The target is an NTP pyrophosphohydrolase from Chloroflexota, possibly a single domain of it.

Target sequence: MDINQNKKIIASGGVIYRKNNGGEIIICHRTKTNLYALPKGKSENGENLENTALREVLEETGLQCKIIKSIGTIEYLVPQEGKYLPKEVTFFLMEIIGGNLENHDHEFDTVQWIEIQYAKSILTFESESDIVSRIIESESIT

Starting nanobody, numbered sequentially along the chain: QVQLVESGGGLVQAGGSLRLSCAASGSIFSGNGVGWYRQAPGKQRELVAAIINPGRIIYADSVKGRFTLSRDNAKNTVYLQMNSLKPEDTAVYYCNVKGDDDYWGQGTQVTVSS

Here is the predicted structure of the unmutated complex.
């Protein structure tokens, strides 16, 4: 496995949470790759992780959010040009303060609320499922 | 806005079958989750089955293999086929659409006698 250790993708995103039905979060889906993922994206020059997360969430989900707390950082490998790059993603717990789902961009084909209890089995990457598990354990979600 | 109307509930003996329908009065946004919940007396409302776009279906463990969720987009209707019913399936069943706001039907009673 060829890994390019000198290039690392830095990204951040959000677990957008609401209390409906014992807890629901936003999960995004890209049909071409059948990818179920949390909303996230790469940092831009001069952008801190919090602002990256809020911007990407707004763009990808149409939702304006506020950050409640940092959940944690995950790292995994993504394929690029015959090699693999490490990608580091920091996730924040978020609440909605505005926006509408219909205003999401074209990054994902669908953006939808899913009960947090089932979100773990839906997410394509186990590392993102682990992020969701941390929220379930810490927020006493039932 | 969207209005949801459930039908098909009733009284049935254990081992029997029922088919629930949920018709929407407006177009269901294709990006929204659609599904069935149930609530028994004294219990919290729980998910029974849901369609995750573009077509993945999740089921509660207690109903897997017995219940089948389907959708007819032309009729703006979702169906819950419930087979091999058990007394513990007794509940009010609600149709739900998860958009910017939650939309709920009024519920339909399912009673399974032993």

All structures and outcomes here are computed predictions, and none has been tested experimentally.

Assume R56K is introduced in the binder's CDR2, where Arg56 rests against the target's Ile122 and hydrogen-bonds to the backbone of its Ser121. Is binding predicted to drop? Yes, sharply, so the starting sequence remains the working design. The variant cannot be placed reliably on the target. The shorter lysine may miss a hydrogen bond that matters in this starting context, but there are no contacts to confirm that.

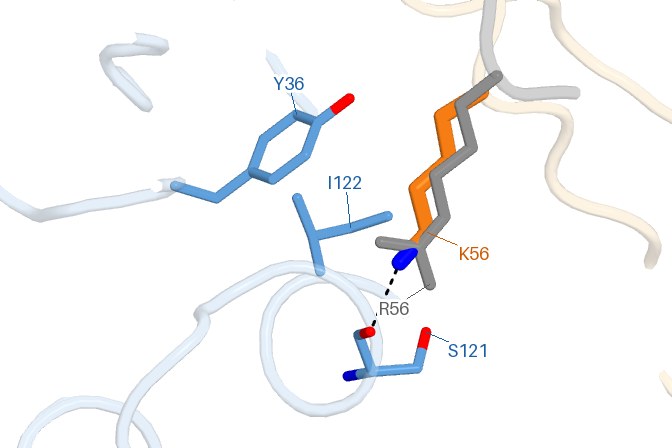
R56K near the target's Tyr36, Ser121 and Ile122, with the old side chain gray, the new one orange and target residues blue. These views use one predicted model apiece and draw its polar contacts as dashes; the discussion ignores those that don't recur across predictions.

Two CDR3 substitutions, G99Y and D100Y, come together. The backbone of Gly99 hydrogen-bonds to the target's Arg18 and Trp113, while Asp100 bonds through its backbone to Arg18, touches the target's Asn100 and bonds to the backbone of its Leu101. Is predicted binding stronger or weaker? Much weaker, and both are dropped. No dependable complex emerges. Adjacent bulky rings may crowd a loop whose backbone lies close to the target, though neither can be blamed alone.

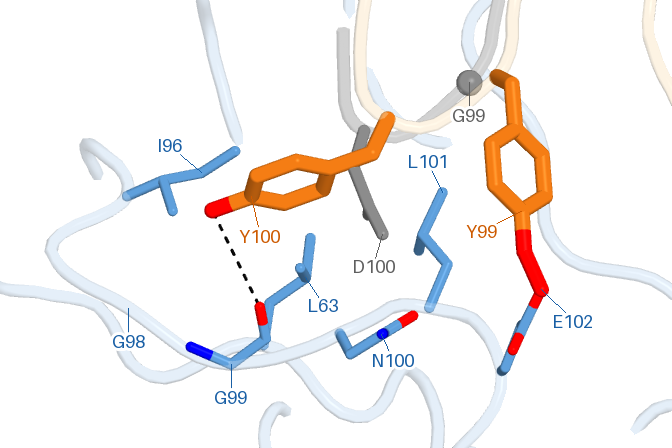
G99Y and D100Y with the target's Leu63, Ile96, Asn100, Leu101 and Glu102.

Is G33T, at a CDR1 glycine that only grazes the target's Gln112, likely to strengthen binding? Yes, the predicted gain is large, and Thr33 joins the working design. It hydrogen-bonds to Gln112 and to the backbone of the target's Trp113. CDR2 also adjusts: Ile52 takes over the backbone bond to Gln112 from Asn53, Asn53 and Arg56 reach the target's Tyr36, and Pro54 leaves the target's His29. A small hydroxyl-bearing side chain probably suits the exposed polar groups of this target strand.

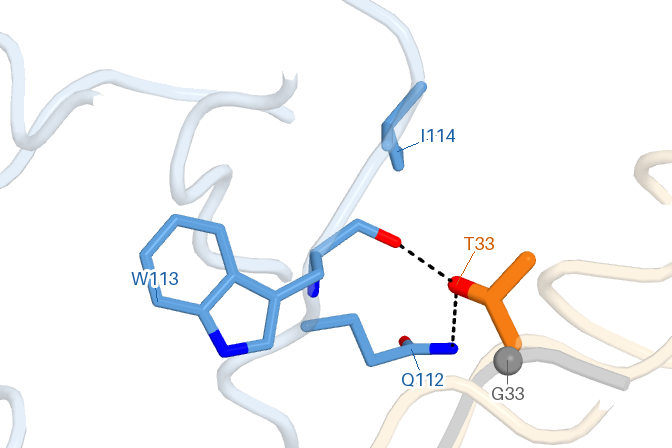
G33T beside the target's Gln112, Trp113 and Ile114.

Suppose I58V shortens the CDR2 isoleucine that lies against Tyr118 and Ile122 on the target's helix. Is binding predicted to fall? No, it is predicted to stay level, and Ile58 stays. Valine reaches the same helix residues, although the binder's Arg56 loses its bond to the target's Ser121. Either branched hydrophobic side chain seems adequate for this patch.

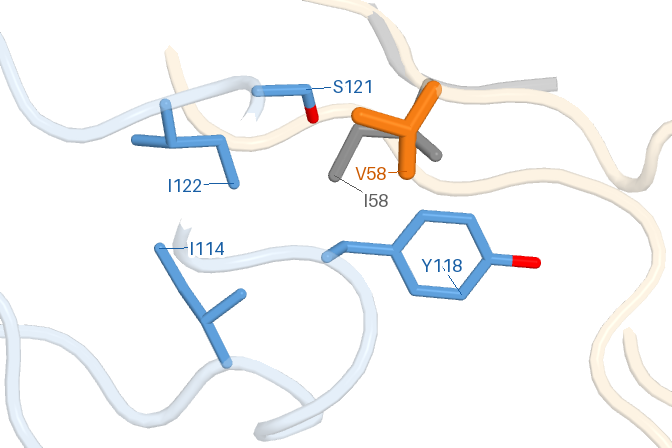
I58V with the target's Ile114, Tyr118, Ser121 and Ile122.

Lys98 in CDR3 lies along the target's Trp113 and Glu24 and forms a salt bridge with the glutamate. Which word fits the K98H variant's predicted binding, stronger or weaker? Weaker, by a wide margin, so Lys98 is kept. The model finds no trustworthy arrangement for the pair. Histidine is shorter and mostly uncharged at neutral pH, so it probably cannot sustain the salt bridge.

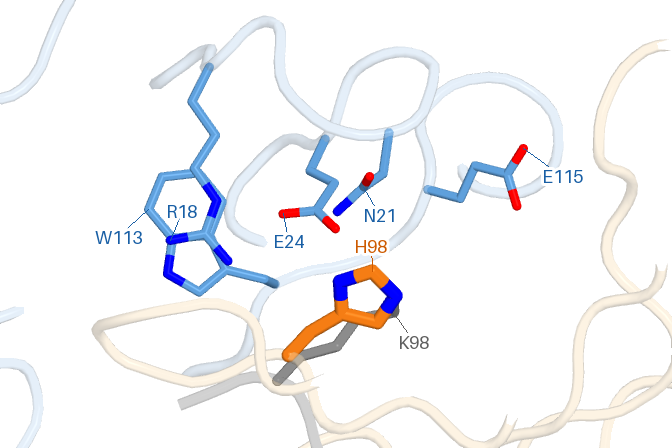
K98H among the target's Arg18, Asn21, Glu24, Trp113 and Glu115.

Is G99S, at the CDR3 glycine whose backbone bonds to the target's Arg18 and Trp113, likely to improve binding? Yes, a clear gain is predicted, and Ser99 is carried forward. Its backbone still bonds to Arg18, but the bond to Trp113 is absent from this model, so the contacts do not explain the gain. One possibility is that replacing a flexible glycine steadies the loop.

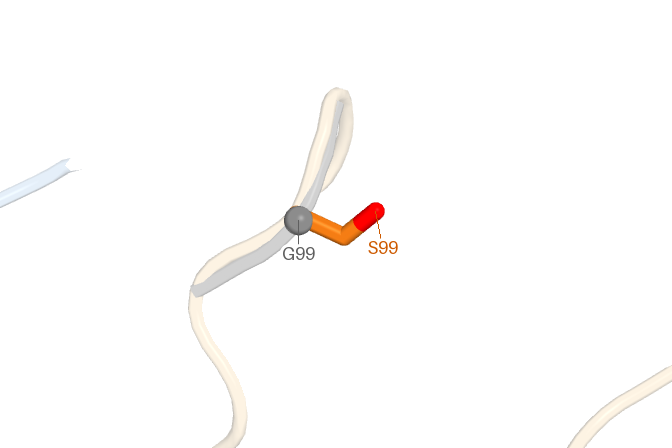
G99S, with no target residue close enough to be drawn.

Assume R56K and D100N are made together. In CDR2, Arg56 touches the target's Tyr36 and Ile122 and bonds to its Ser121 backbone; in CDR3, Asp100 hydrogen-bonds with the target's Arg18 and Leu101 and nestles against its Asn100–Leu101 loop. Is binding predicted to drop? No, it is predicted to rise, and both enter the working design. Lys56 keeps Tyr36 and Ile122 but loses Ser121. The binder's new Asn100 retains the aspartate's contacts and adds a hydrogen bond to the target's Asn100, plausibly because an amide can donate as well as accept. Neither substitution can take sole credit, but the lysine that fared so poorly in the starting design is tolerated in this setting.

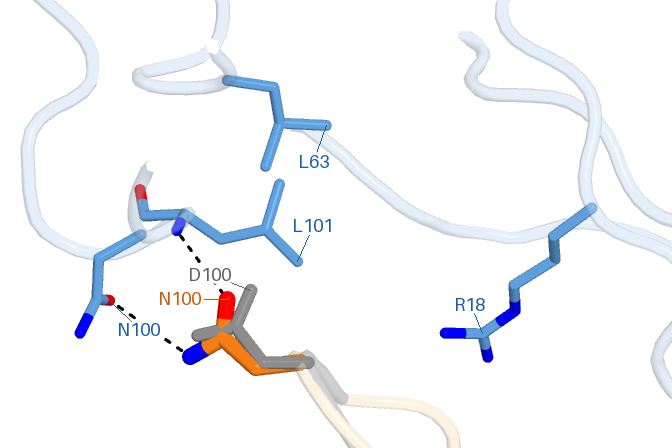
D100N with the target's Arg18, Leu63, Asn100 and Leu101.

Gly31 in CDR1 skims the target's Thr110, Val111 and Gln112. Does G31S make predicted binding stronger or weaker? Neither; it is about equal, and the glycine stays. Serine only brushes Val111 and Gln112, which suggests that this position is too peripheral for a small hydroxyl to help.

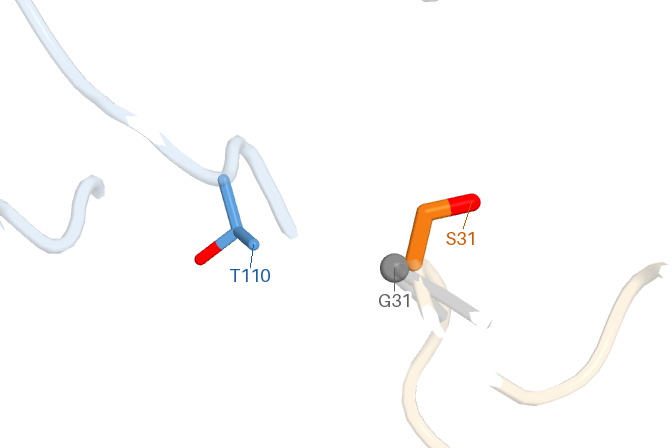
G31S near the target's Thr110.

Are K56R and I58W likely to strengthen binding, given that these CDR2 residues both touch the target's Ile122, with Lys56 also on its Tyr36 and Ile58 on its Tyr118? No, they probably weaken it, and neither is kept. Arg56 has the same partners as lysine, while Trp58 holds Tyr118 but loses Ile122. The binder's Ala50 and Ile52 gain contact with Tyr118, and Ile52 with Tyr36, but its Leu47 leaves Tyr118, and its Thr33 and Ile52 lose their bonds to the target's Gln112. The large indole may push the binder out of position, although the pairing leaves that uncertain.

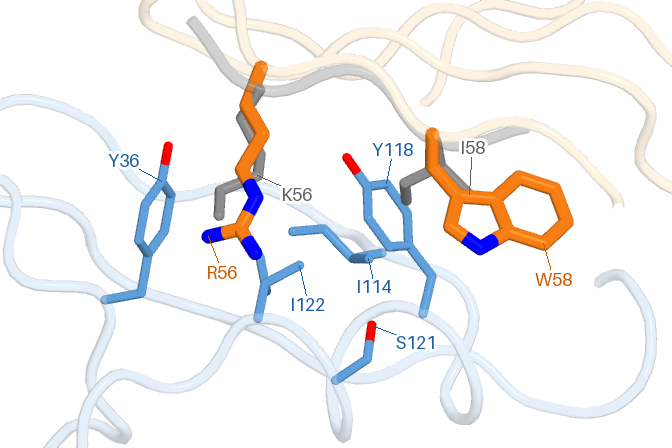
K56R and I58W with the target's Tyr36, Ile114, Tyr118, Ser121 and Ile122.

Suppose N53D puts a negative charge on the CDR2 residue that hydrogen-bonds to the target's Tyr36. Is binding predicted to suffer? No, it is predicted to hold steady, and Asn53 remains. Aspartate keeps the bond, presumably because either side chain can accept it from the tyrosine hydroxyl.

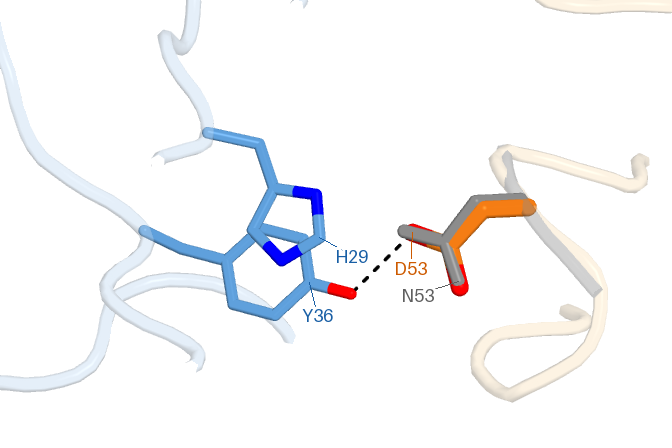
N53D beside the target's His29 and Tyr36.

In the working design, the backbone of CDR3's Ser99 bonds to the target's Arg18 and Trp113. Is the S99K variant predicted to bind more strongly or more weakly? About equally, so serine is retained. Lys99 keeps the backbone bond to Trp113 and loses the one to Arg18. Its side chain gains no partner, consistent with a position that works mainly through its backbone.

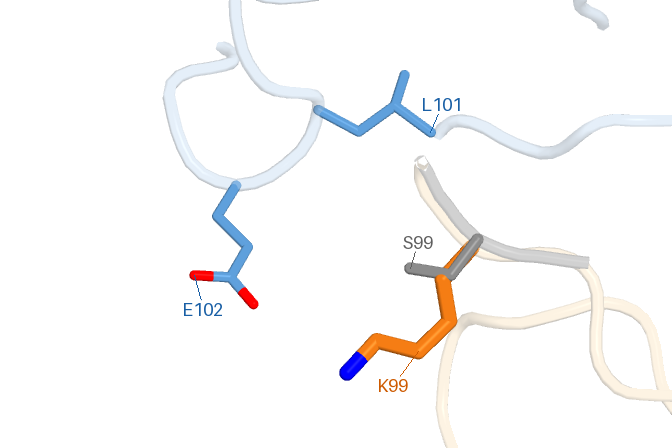
S99K near the target's Leu101 and Glu102.

Is D102N likely to strengthen binding, where CDR3's Asp102 forms a salt bridge with the target's Arg18, bonds to its Asn20 and Asn21, and sits near the like charge of its Glu24? No, it is probably neutral, and Asp102 stays. Asparagine bonds to Asn21 and Glu24, giving up Arg18 and Asn20. The lost attraction and the relieved repulsion may roughly cancel.

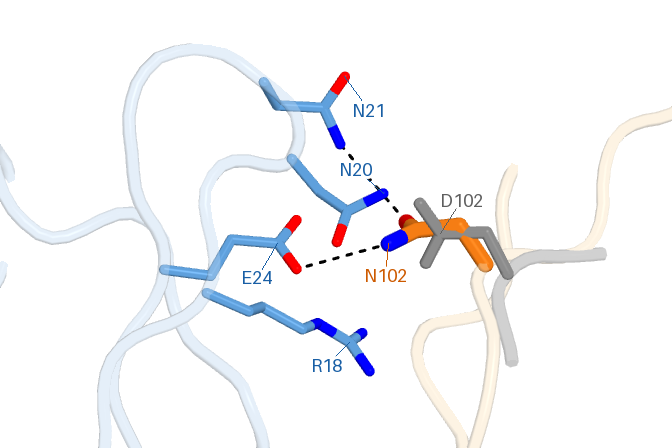
D102N among the target's Arg18, Asn20, Asn21 and Glu24.

Assume N53K accompanies D102N, replacing the CDR2 asparagine bonded to the target's Tyr36 as well as the CDR3 aspartate paired with its Arg18. Is binding predicted to drop? Yes, plainly, and the pair is discarded. Asn102 again bonds to the target's Asn21 and Glu24, while Lys53 leans on its His29 and Tyr36 without a hydrogen bond. Since D102N alone is neutral, lysine is the likelier cause, perhaps because it is long, positive and unable to accept a hydrogen bond.

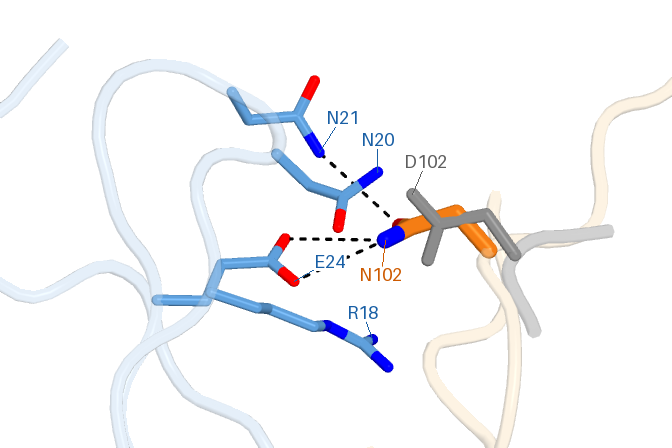
The D102N half of the pair, with the target's Arg18, Asn20, Asn21 and Glu24.

G31A and N32Y alter CDR1 residues that make only glancing contact, Gly31 with the target's Thr110 to Gln112 and Asn32 with Gln112. Is predicted binding stronger or weaker? Neither, and the working design is unchanged. Ala31 remains marginal, while Tyr32 reaches the target's Leu101. The binder's Thr33 and Asn53 gain bonds to Gln112, but its Ile52 loses that link and Asn53 lets go of the target's Tyr36. These gains and losses appear to balance.

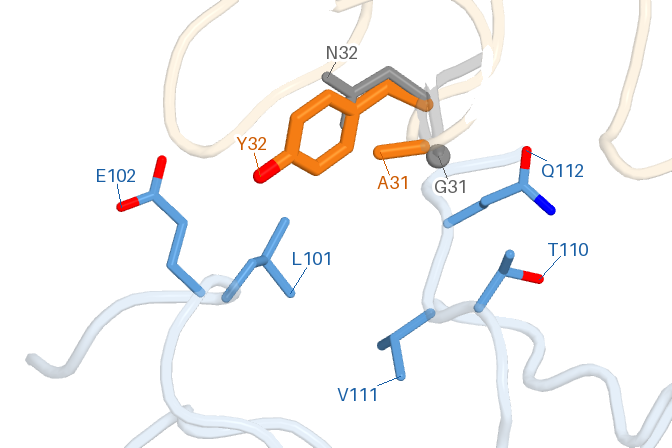
G31A and N32Y with the target's Leu101, Glu102, Thr110, Val111 and Gln112.

Is K98I likely to improve binding, with isoleucine replacing the CDR3 lysine that flanks the target's Trp113 and pairs with its Glu24? No, a severe loss is predicted, and lysine stays. The variant has no credible modelled complex. Together with the histidine result, this suggests that the site needs lysine's reach and positive charge, which hydrophobic contact cannot replace.

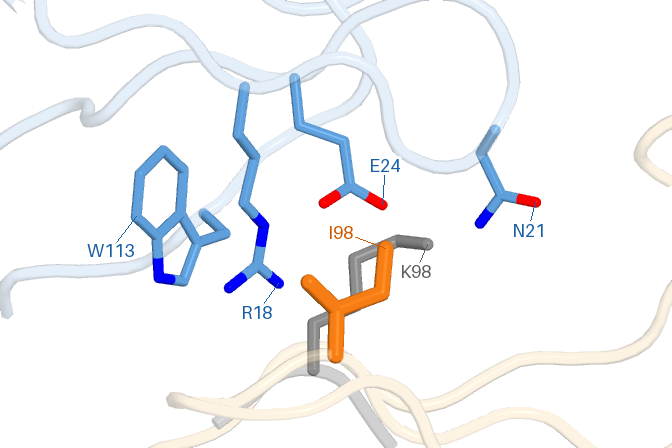
K98I with the target's Arg18, Asn21, Glu24 and Trp113.

Suppose T33F replaces the CDR1 threonine that bonds to the target's Gln112 and Trp113 backbone. Is binding predicted to fall? Yes, steeply, so Thr33 is kept. Phenylalanine only grazes the target's Gln112, Trp113 and Ile114. The binder's Leu47 loses the target's Glu115, its Ile52 loses the bond to Gln112, and its Asn53 rearranges against the target's Tyr36, Thr110 and Gln112. Like glycine, the ring offers no side-chain hydrogen bond, which supports a role for threonine's hydroxyl, and its bulk may also interfere.

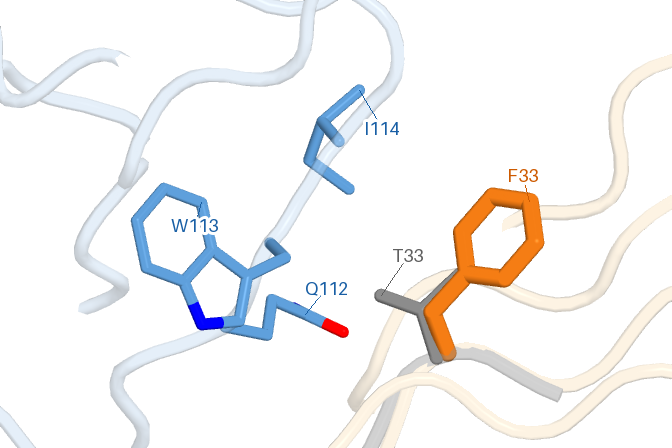
T33F beside the target's Gln112, Trp113 and Ile114.

N53D and K56R are combined in CDR2, where Asn53 bonds to the target's Tyr36 and Lys56 lies against its Tyr36 and Ile122. Stronger or weaker predicted binding? About the same, and neither is adopted. Both new residues keep their predecessors' contacts. Arginine and lysine look interchangeable in this background, which points to tryptophan as the trouble in the K56R and I58W variant.

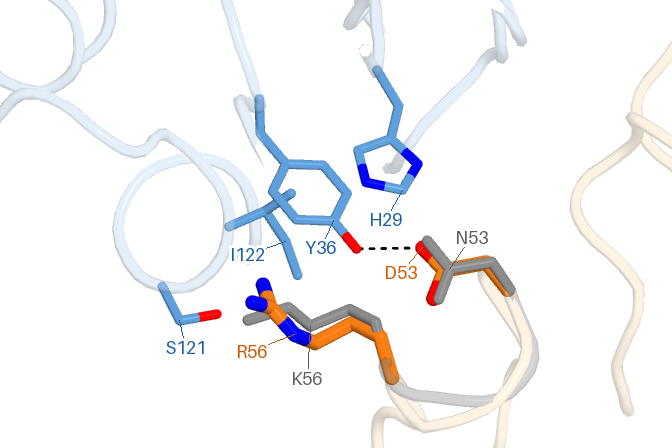
N53D and K56R with the target's His29, Tyr36, Ser121 and Ile122.

Are G31D and I52Y likely to strengthen binding, when CDR1's Gly31 skims the target's Thr110 to Gln112, and CDR2's Ile52 touches its Ile114 and Ile122 and makes a backbone bond to Gln112? No, they probably weaken it, and both are left out. Asp31 just brushes the target's Val111. Tyr52 keeps both isoleucines and bonds to the target's Glu115, but loses Gln112, while the binder's Asn53 trades its side-chain bond to the target's Tyr36 for backbone bonds to Tyr36 and Gln112 and contact with Thr110. The ring may fit less well than isoleucine, though the new charge at 31 could also contribute.

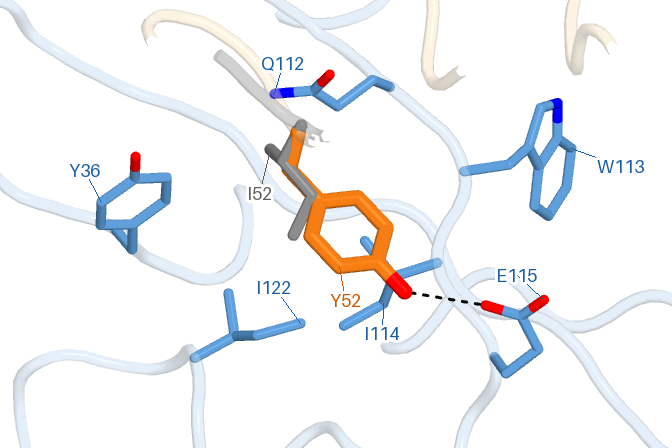
G31D and I52Y with the target's Tyr36, Gln112, Trp113, Ile114, Glu115 and Ile122.

The best design overall carries G33T, R56K, G99S and D100N. Its interface is modelled with confidence, and it is predicted to bind far better than the start.

Final sequence: QVQLVESGGGLVQAGGSLRLSCAASGSIFSGNTVGWYRQAPGKQRELVAAIINPGKIIYADSVKGRFTLSRDNAKNTVYLQMNSLKPEDTAVYYCNVKSNDDYWGQGTQVTVSS

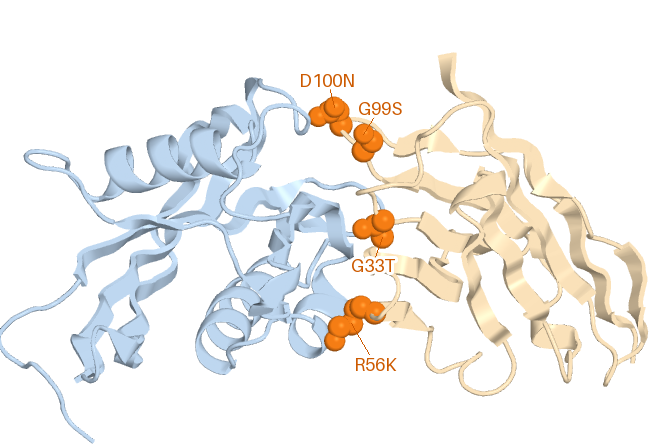
The final complex, with the target pale blue, the binder pale orange and side chains that differ from the start as orange spheres.

What does this target want from a binder? The predictions favor lysine at binder position 98, against the target's Glu24 and Trp113, and a small, polar threonine at 33, bonded to the Gln112–Trp113 strand. In CDR3 they favor serine or lysine at 99, with its backbone engaging the target, and support asparagine at 100, though that gain comes as part of a pair. Position 102 accepts aspartate or asparagine.

In CDR2 they favor compact hydrophobic side chains against the target's Ile114, Tyr118 and Ile122: isoleucine at 52, and isoleucine or valine at 58. Asparagine or aspartate at 53 suits the target's Tyr36, and either lysine or arginine serves at 56 once the other substitutions are present. The binder's framework residues Tyr37, Leu47 and Trp104 contact the target's Asn21, Glu115 and Tyr118 but go untested, while the small substitutions at 31 offer little.

The predictions argue against replacing Lys98, placing lysine at 53 or putting a ring at 33. Variants with large aromatics at 52, 58, or both 99 and 100 also lose predicted binding, although each of those rings arrives with a second substitution.